Side-chain swaps in a minibinder designed against Mini-ribonuclease 3

The target was Mini-ribonuclease 3 from the Terrabacteria group, possibly a single domain of the protein.

Target sequence: MEEKINLSDYIRRTFNLPDTDIKSYSGLTLAYIGDAIYDLIVRTYIVEQGNAPVNKLHKKVVKLVQASTQAKLFHQIEDRLTVKEQAVYKRGRNAKSFTSAKNADIVEYRTATGLEALIGYLYLSGQTDRMLELLSPILSGHEDIDKRP

Starting binder sequence: QEEEDEEEEKEALTDKAFDIFDKINKAVKSGDDDDFAEITPEELALARRFLGSSKYFRKLLAKFLARQ

A model of the two together, with the target as the first chain:
């Protein structure tokens, strides 16, 4: 592998896509791509922990990608966000959506969408290290052995 | 048409409720009397109306009210 290569940059160059001002993307667009990237990172992490039957891998992934887990992660990291990152989160959280989950907690759902928008922004702007840094509590913290006093 | 207008108004009020949620969260985290004083009873009522079923909001509100 050469130096650090962003998948988004590689896609853009390979298909001659324009350099788009990321600030022009809506919060829903950022959440749209961020949902896929978050899922990809989680699946990669789970698969690379070791070979296992796909149904076991799927069960682990579902627990980490569900809105309740995303909301919990955000609350753990929210104080570490820069002003810019917080603004992007709020754009996703406040974005209008017709597909709200009727059985879901509205704060939970909106928080998850805001986190996905932040992840989408970091992905499209090539901030891979920052993205993984923010996701580390759900990935490495998931393996904590004992949290009881 | 009338249904669309009601949905837009509901969404705008929900956005305001989340702004109030942010103010409450800031006040609880800072502990500053000035931050607590910035939140009016009318704002609390709005947030309760749109976020009141949320366990996250109820937990936050309980912390806020314990400090008043």
């Amino acid at each position: 592998m050469e130096e650090k290569i962003n998948l988004s940059d590689y896609i853009r160059r390979t298909f001659n896509l324009p350099d788009t001002d990321i600030k022009s993307y809506s919060g829903l667009t950022l959440a749209y791509i961020g949902d896929a990237i978050y899922d990809l990172i989680v699946r990669t992490y789970i698969v690379e922990q070791g070979n296992a039957p796909v149904n076991k891998l799927h069960k682990k992934v579902v627990k980490l990608v569900q809105a309740s887990t995303q909301a919990k992660l955000f609350h753990q990291i929210e104080d570490r966000l820069t002003v810019k990152e917080q603004a992007v989160y709020k754009r996703g959280r406040n974005a209008k959506s017709f597909t709200s989950a009727k059985n879901a907690d509205i704060v939970e759902y909106r928080t998850a969408t805001g986190l996905e928008a932040l992840i989408g922004y970091l992905y499209l702007s090539g901030q891979t290290d920052r993205m993984l840094e923010l996701l580390s509590p759900i990935l490495s913290g998931h393996e904590d052995i004992d949290k009881r006093p | 048409q009338e249904e669309e207008d009601e949905e837009e108004e509901k969404e705008a009020l929900t956005d305001k409720a989340f702004d109030i949620f942010d103010k409450i969260n800031k006040a609880v985290k800072s502990g500053d009397d000035d931050d607590f004083a910035e939140i009016t009873p009318e704002e609390l009522a709005l947030a309760r109306r749109f976020l009141g079923s949320s366990k996250y909001f109820r937990k936050l509100l309980a912390k806020f009210l314990a400090r008043q």

All structures and outcomes described here were computed predictions, and none was tested experimentally.

The first step was F18V, in helix 1 of the binder, where F18 lay against target residues R93, I106, V107 and R110. The variant ranked far worse than the starting design, which was kept. The valine variant could not be placed reliably on the target, probably because so short a side chain could not fill the space between those residues.

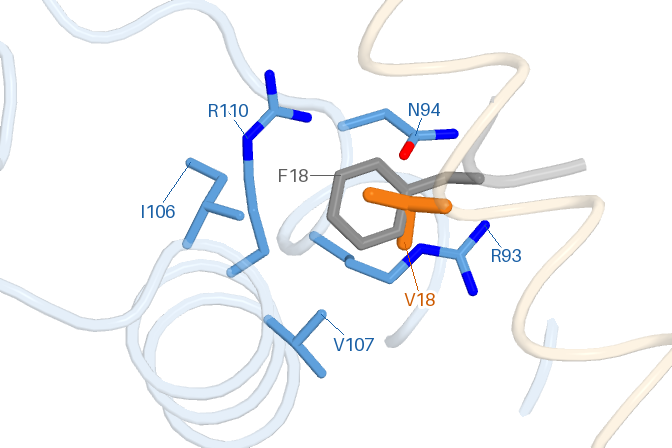
F18V beside target R93, N94, I106, V107 and R110, with the old side chain in gray, the new one in orange and target residues in blue. Here and below, any dashes link polar atoms that lie close in one sampled model; the discussion ignores those that don't recur across predictions.

Step 2, D15N, replaced a helix 1 aspartate that formed a salt bridge with target R110. The swap was predicted to be advantageous, and the variant became the best design so far. N15 hydrogen-bonded to R110, rested against target N94 and formed a hydrogen bond to the N94 backbone. An amide can donate as well as accept hydrogen bonds, which probably let it link the two residues.

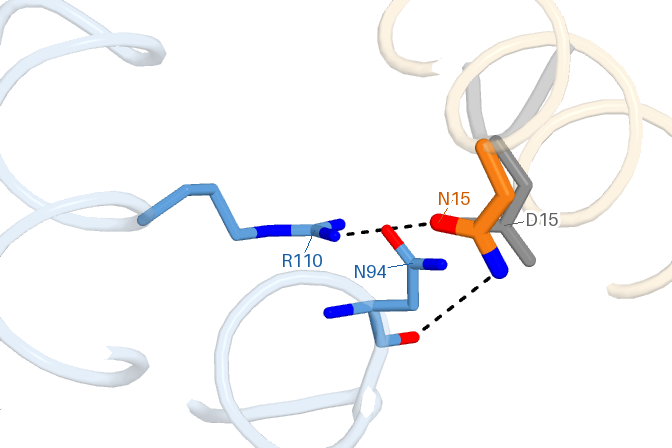
D15N with target N94 and R110.

In step 3, F18W enlarged the binder ring that sat among target R93, I106, V107 and R110. It underperformed in silico and was dropped. W18 still met R93, V107 and R110 but exchanged I106 for N94. Binder E11 also lost its contacts with target K96 and R110, and binder N15 its bond to the N94 backbone, suggesting that the bulkier indole crowded its neighbors.

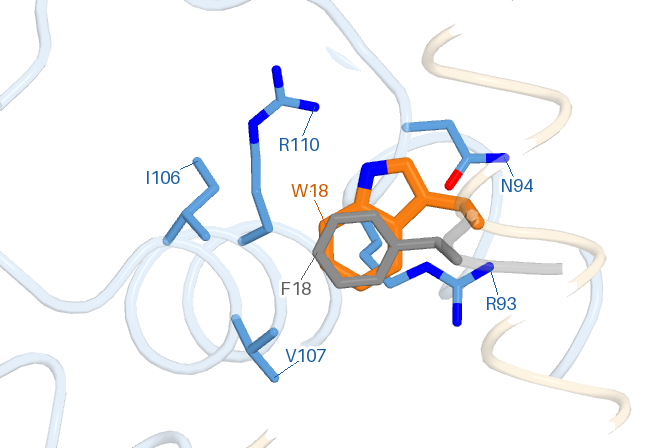
F18W with target R93, N94, I106, V107 and R110.

Step 4, E7K, reversed the charge of a helix 1 residue that only grazed target K96. The ranking hardly moved, so E7 stayed. K7 made no lasting contact with the target, and the original contact had apparently contributed little.

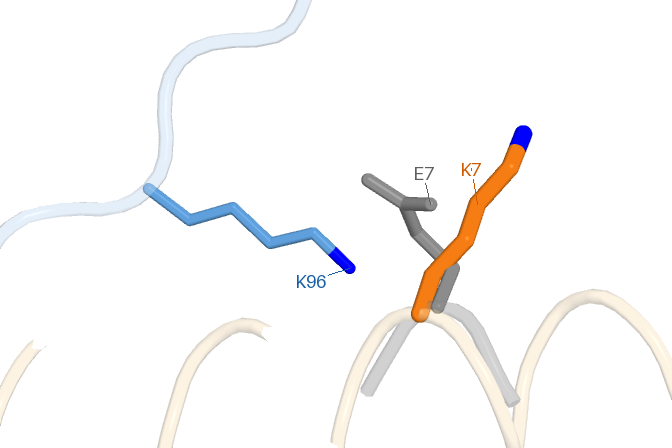
E7K with target K96.

Step 5 was E11S, one helical turn along, where binder E11 lay against target K96 and formed a salt bridge with R110. The swap was predicted to be tolerated, though it was not adopted. S11 merely brushed K96 and no longer reached R110, which implied that this salt bridge was dispensable.

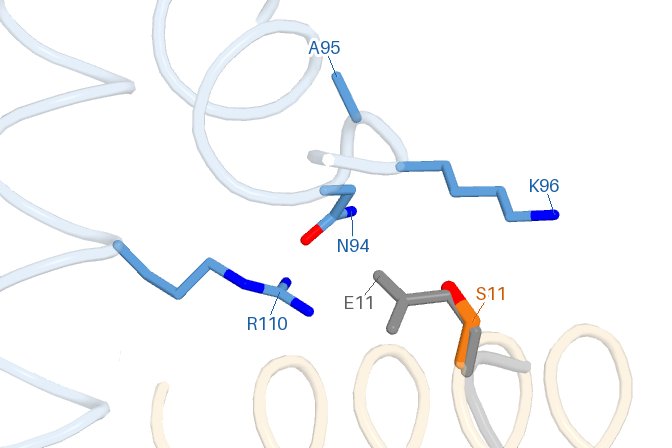
E11S with target N94, A95, K96 and R110.

In step 6, F18I put a branched aliphatic side chain in place of the binder ring contacting target R93, I106, V107 and R110. This was computed to be strongly unfavorable and was discarded. I18 touched R93 and R110 but neither I106 nor V107, and binder D22 lost its salt bridge with target K90. Hydrophobicity alone seemed insufficient without the reach and flat shape of phenylalanine.

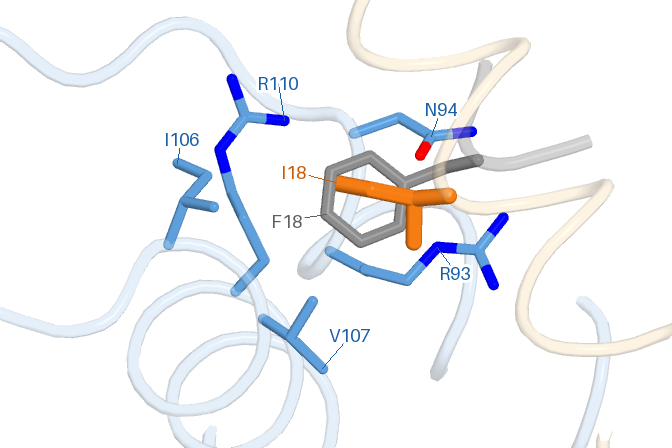
F18I with target R93, N94, I106, V107 and R110.

Step 7, F50M, changed a residue in binder helix 3 that had only glancing contact with target I106. The variant ranked about level with the best design so far and was not kept. M50 had no persistent target contact, consistent with a position at the fringe of the interface.

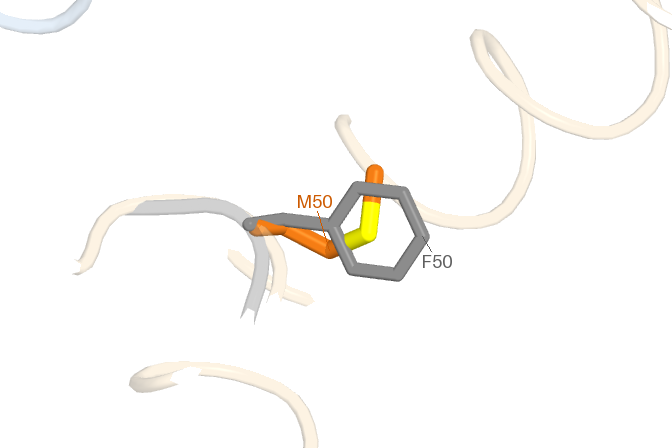
F50M, with no target residue near enough to be drawn.

Step 8, E11H, replaced the binder glutamate that rested on target K96 and paired with R110. It outperformed the best design so far in silico and was carried forward together with D15N. H11 kept the K96 contact, hydrogen-bonded to R110 and added a hydrogen bond to the backbone of target N94. Because serine had made little difference here, the gain probably came from what the imidazole added, more than from removing the charge.

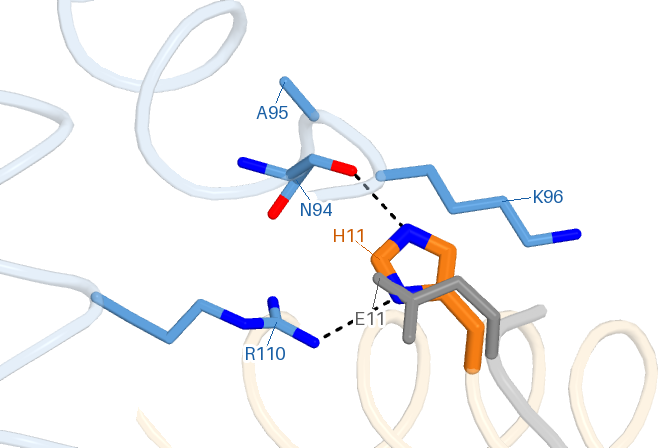
E11H with target N94, A95, K96 and R110.

In step 9, F21Y added a hydroxyl to a helix 1 ring that leaned on target V107. The swap was computed to be neutral, and F21 was retained. Y21 lay against V107 too, so the ring appeared to supply the contact while the hydroxyl found no partner on the target.

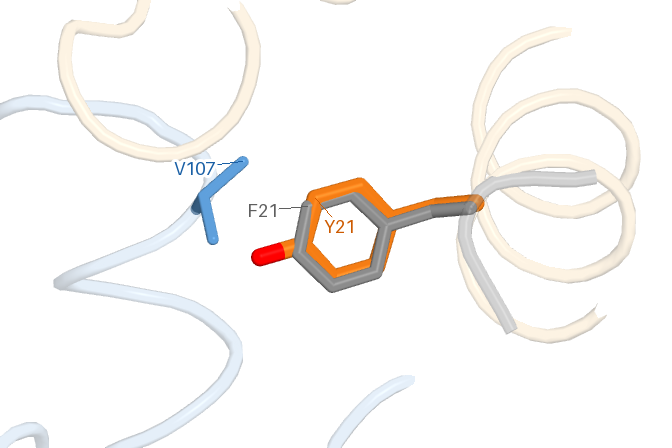
F21Y with target V107.

Step 10 was S54L, in the loop before binder helix 4, where S54 hydrogen-bonded to target D105 and touched V107. It was predicted to be severely damaging and was rejected. The model found no dependable binding arrangement, so the new contacts could not be read. Leucine lacks the hydroxyl needed for the D105 bond and may also have been too large for this spot.

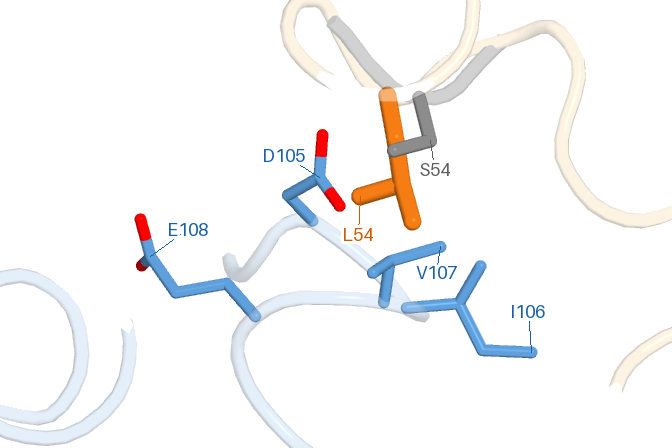
S54L, overlaid on the earlier design's pose, with target D105, I106, V107 and E108.

Step 11, A66P, fell near the end of binder helix 4, at a residue with no stable target contact. Predicted binding was essentially unchanged, and the alanine stayed. P66 also remained clear of the target. Proline disrupts helices, but probably had little to disturb so close to the chain's end.

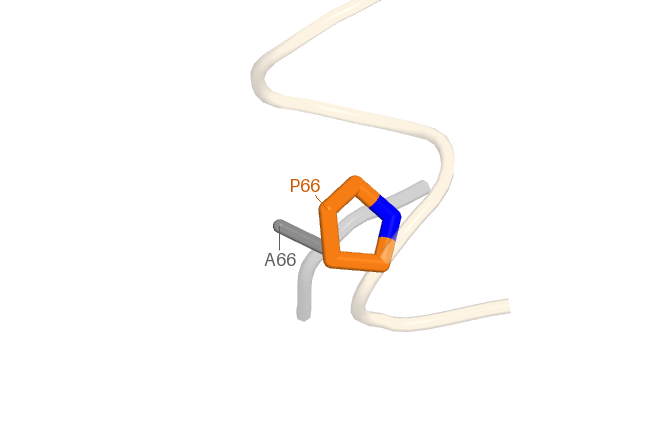
A66P, with no target residue close enough to show.

In step 12, Y56A removed a helix 4 tyrosine that lay across target A71, H75, D105, V107 and E108 and hydrogen-bonded to E108. The swap was predicted to diminish binding and was not taken up. A56 touched only V107, so the likely cost was the loss of both broad ring packing and the hydrogen bond.

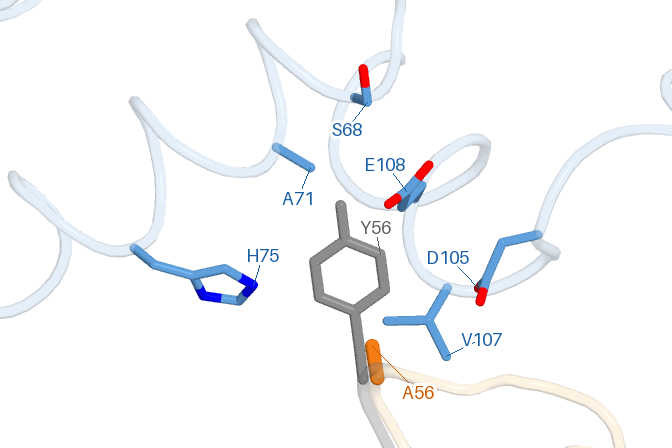
Y56A with target S68, A71, H75, D105, V107 and E108.

Step 13 repeated F18W, now with H11 in the binder and F18 still contacting target R93, I106, V107 and R110. This time it ranked far worse, and F18 again remained. W18 once more traded I106 for N94, while binder H11 lost its bond to R110 and binder N15 lost both its packing and its backbone bond with N94. The indole seemed to compete with the polar network built around N94.

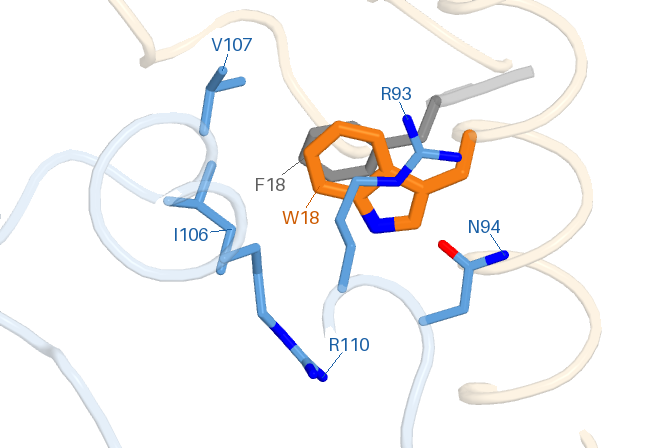
F18W in the H11-containing binder, with target R93, N94, I106, V107 and R110.

Step 14, D35L, made a residue of binder helix 2 hydrophobic, at a site that did not consistently touch the target. The variant performed much like the best design so far in silico and was set aside. L35 found no partner either, presumably lying too far from the target to bury its surface there.

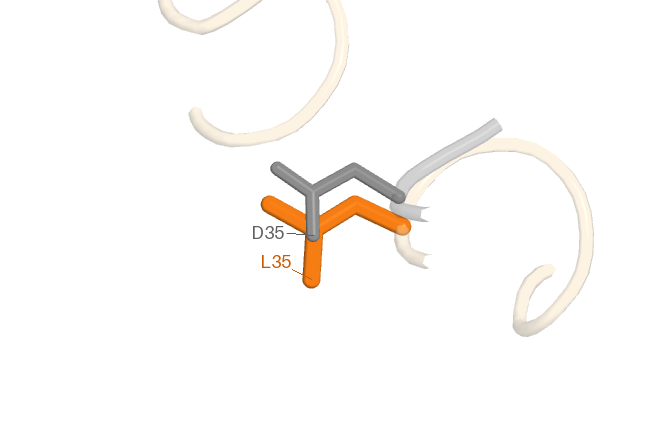
D35L, with no target residue within drawing range.

Step 15, D32S, removed a charge from a binder loop residue that had no regular contact with the target. It was predicted to be tolerated but offered no gain, so D32 stayed. S32 was likewise outside the interface, which probably explained the lack of effect.

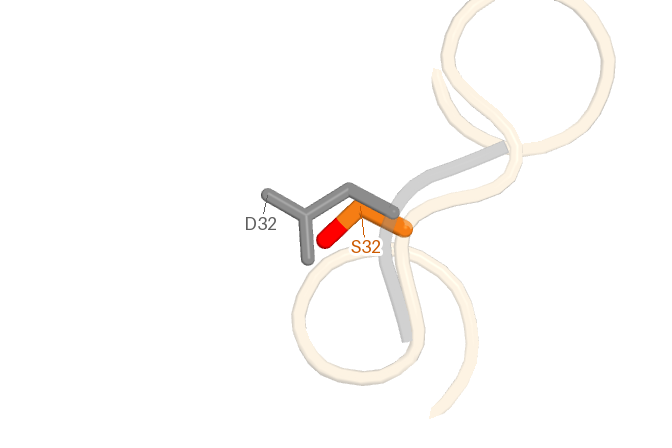
D32S, with no target residue near enough to appear.

In step 16, F50Y added a hydroxyl to the helix 3 ring that skimmed target I106. The ranking was about the same, and the swap was not kept. Y50 made the same faint contact. Together with the methionine result, this suggested that the interface depended little on this position.

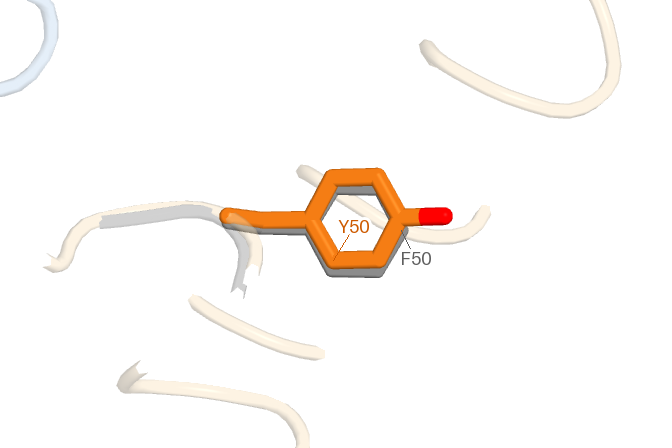
F50Y, with no target residue close enough to be drawn.

Step 17, D34E, lengthened an acidic side chain in binder helix 2 that had no sustained target contact. The computed effect was negligible, and D34 was left in place. E34 kept the charge and still did not engage the target, so little had apparently changed.

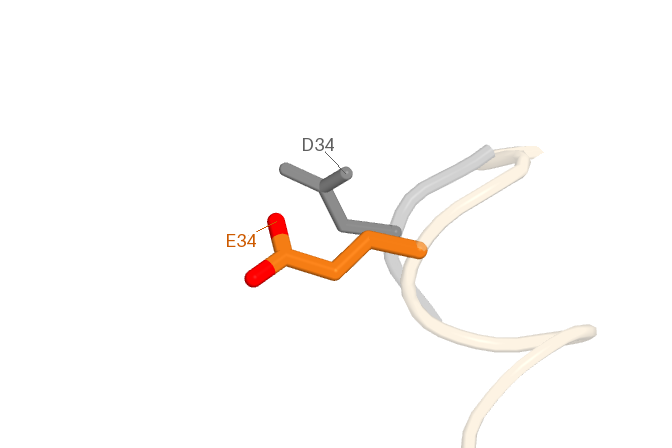
D34E, with no target residue near enough to show.

Step 18 was K55Q, at the start of binder helix 4, where K55 hydrogen-bonded through its backbone to target D105. The variant ranked neither better nor worse and was not adopted. Q55 preserved the bond, probably because a main-chain interaction needs no particular side chain.

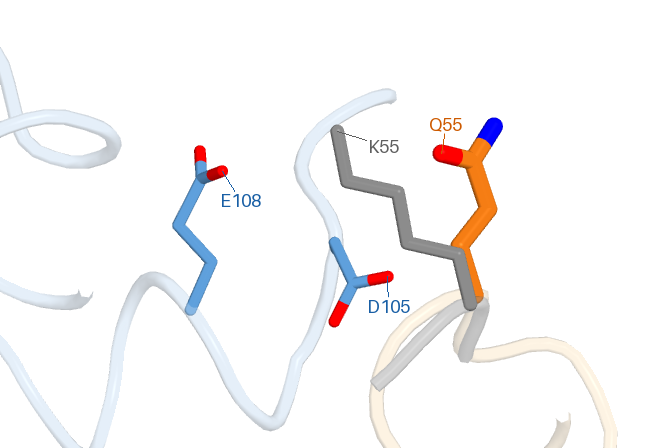
K55Q with target D105 and E108.

In step 19, Y56R placed a positive charge where the binder tyrosine covered target A71, H75, D105, V107 and E108 and hydrogen-bonded to E108. The swap was computed to be unfavorable, and Y56 stayed. R56 touched only A71 and V107 and formed no salt bridge with the nearby D105 or E108. As with alanine, the missing ring and hydroxyl were the likely cause.

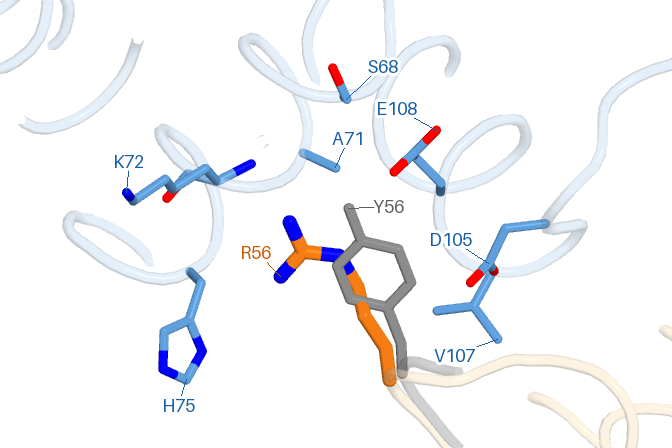
Y56R with target S68, A71, K72, H75, D105, V107 and E108.

The best design overall carried D15N and E11H. It ranked far better than the starting design, and its interface was predicted with confidence.

Final binder sequence: QEEEDEEEEKHALTNKAFDIFDKINKAVKSGDDDDFAEITPEELALARRFLGSSKYFRKLLAKFLARQ

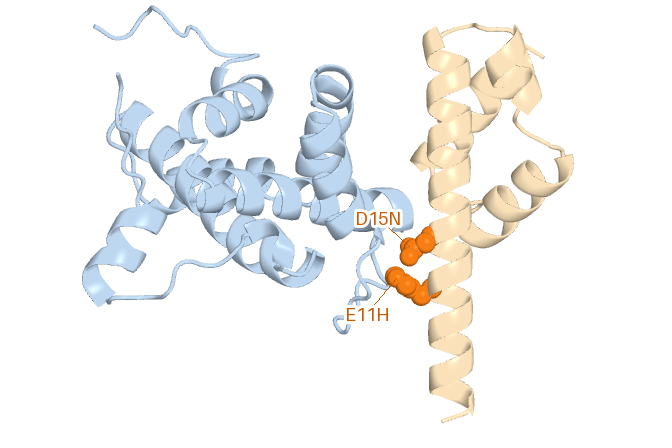
The final complex, with the target in pale blue, the binder in pale orange and the side chains that differ from the start as orange spheres.

Taken together, the predictions favored a phenylalanine at binder position 18, fitted among target R93, I106, V107 and R110. Beside it, they favored histidine at 11 and asparagine at 15, each able to hydrogen-bond to both target R110 and the N94 backbone, over acids that paired with R110. On the binder's other contact patch, they favored a small hydrogen-bonding serine at 54 facing target D105, and a tyrosine at 56 whose ring spread over the target and whose hydroxyl could reach E108.

Either phenylalanine or tyrosine served at binder position 21 against target V107, and position 55 appeared to contribute through its backbone. The modelled interface also included salt bridges from binder E8 to target K96, D19 to R93, D22 to K90 and R93, and K29 to E78 and D79, and a hydrogen bond from binder N25 to target E78. These binder residues were never swapped, so their importance remained untested.

The predictions argued against branched aliphatic residues or tryptophan at binder position 18, a bulky nonpolar residue at 54, and replacing the ring at 56, even with a charge complementary to the nearby target acids. The swaps tried at peripheral or distant binder positions 7, 32, 34, 35, 50 and 66 brought no predicted benefit.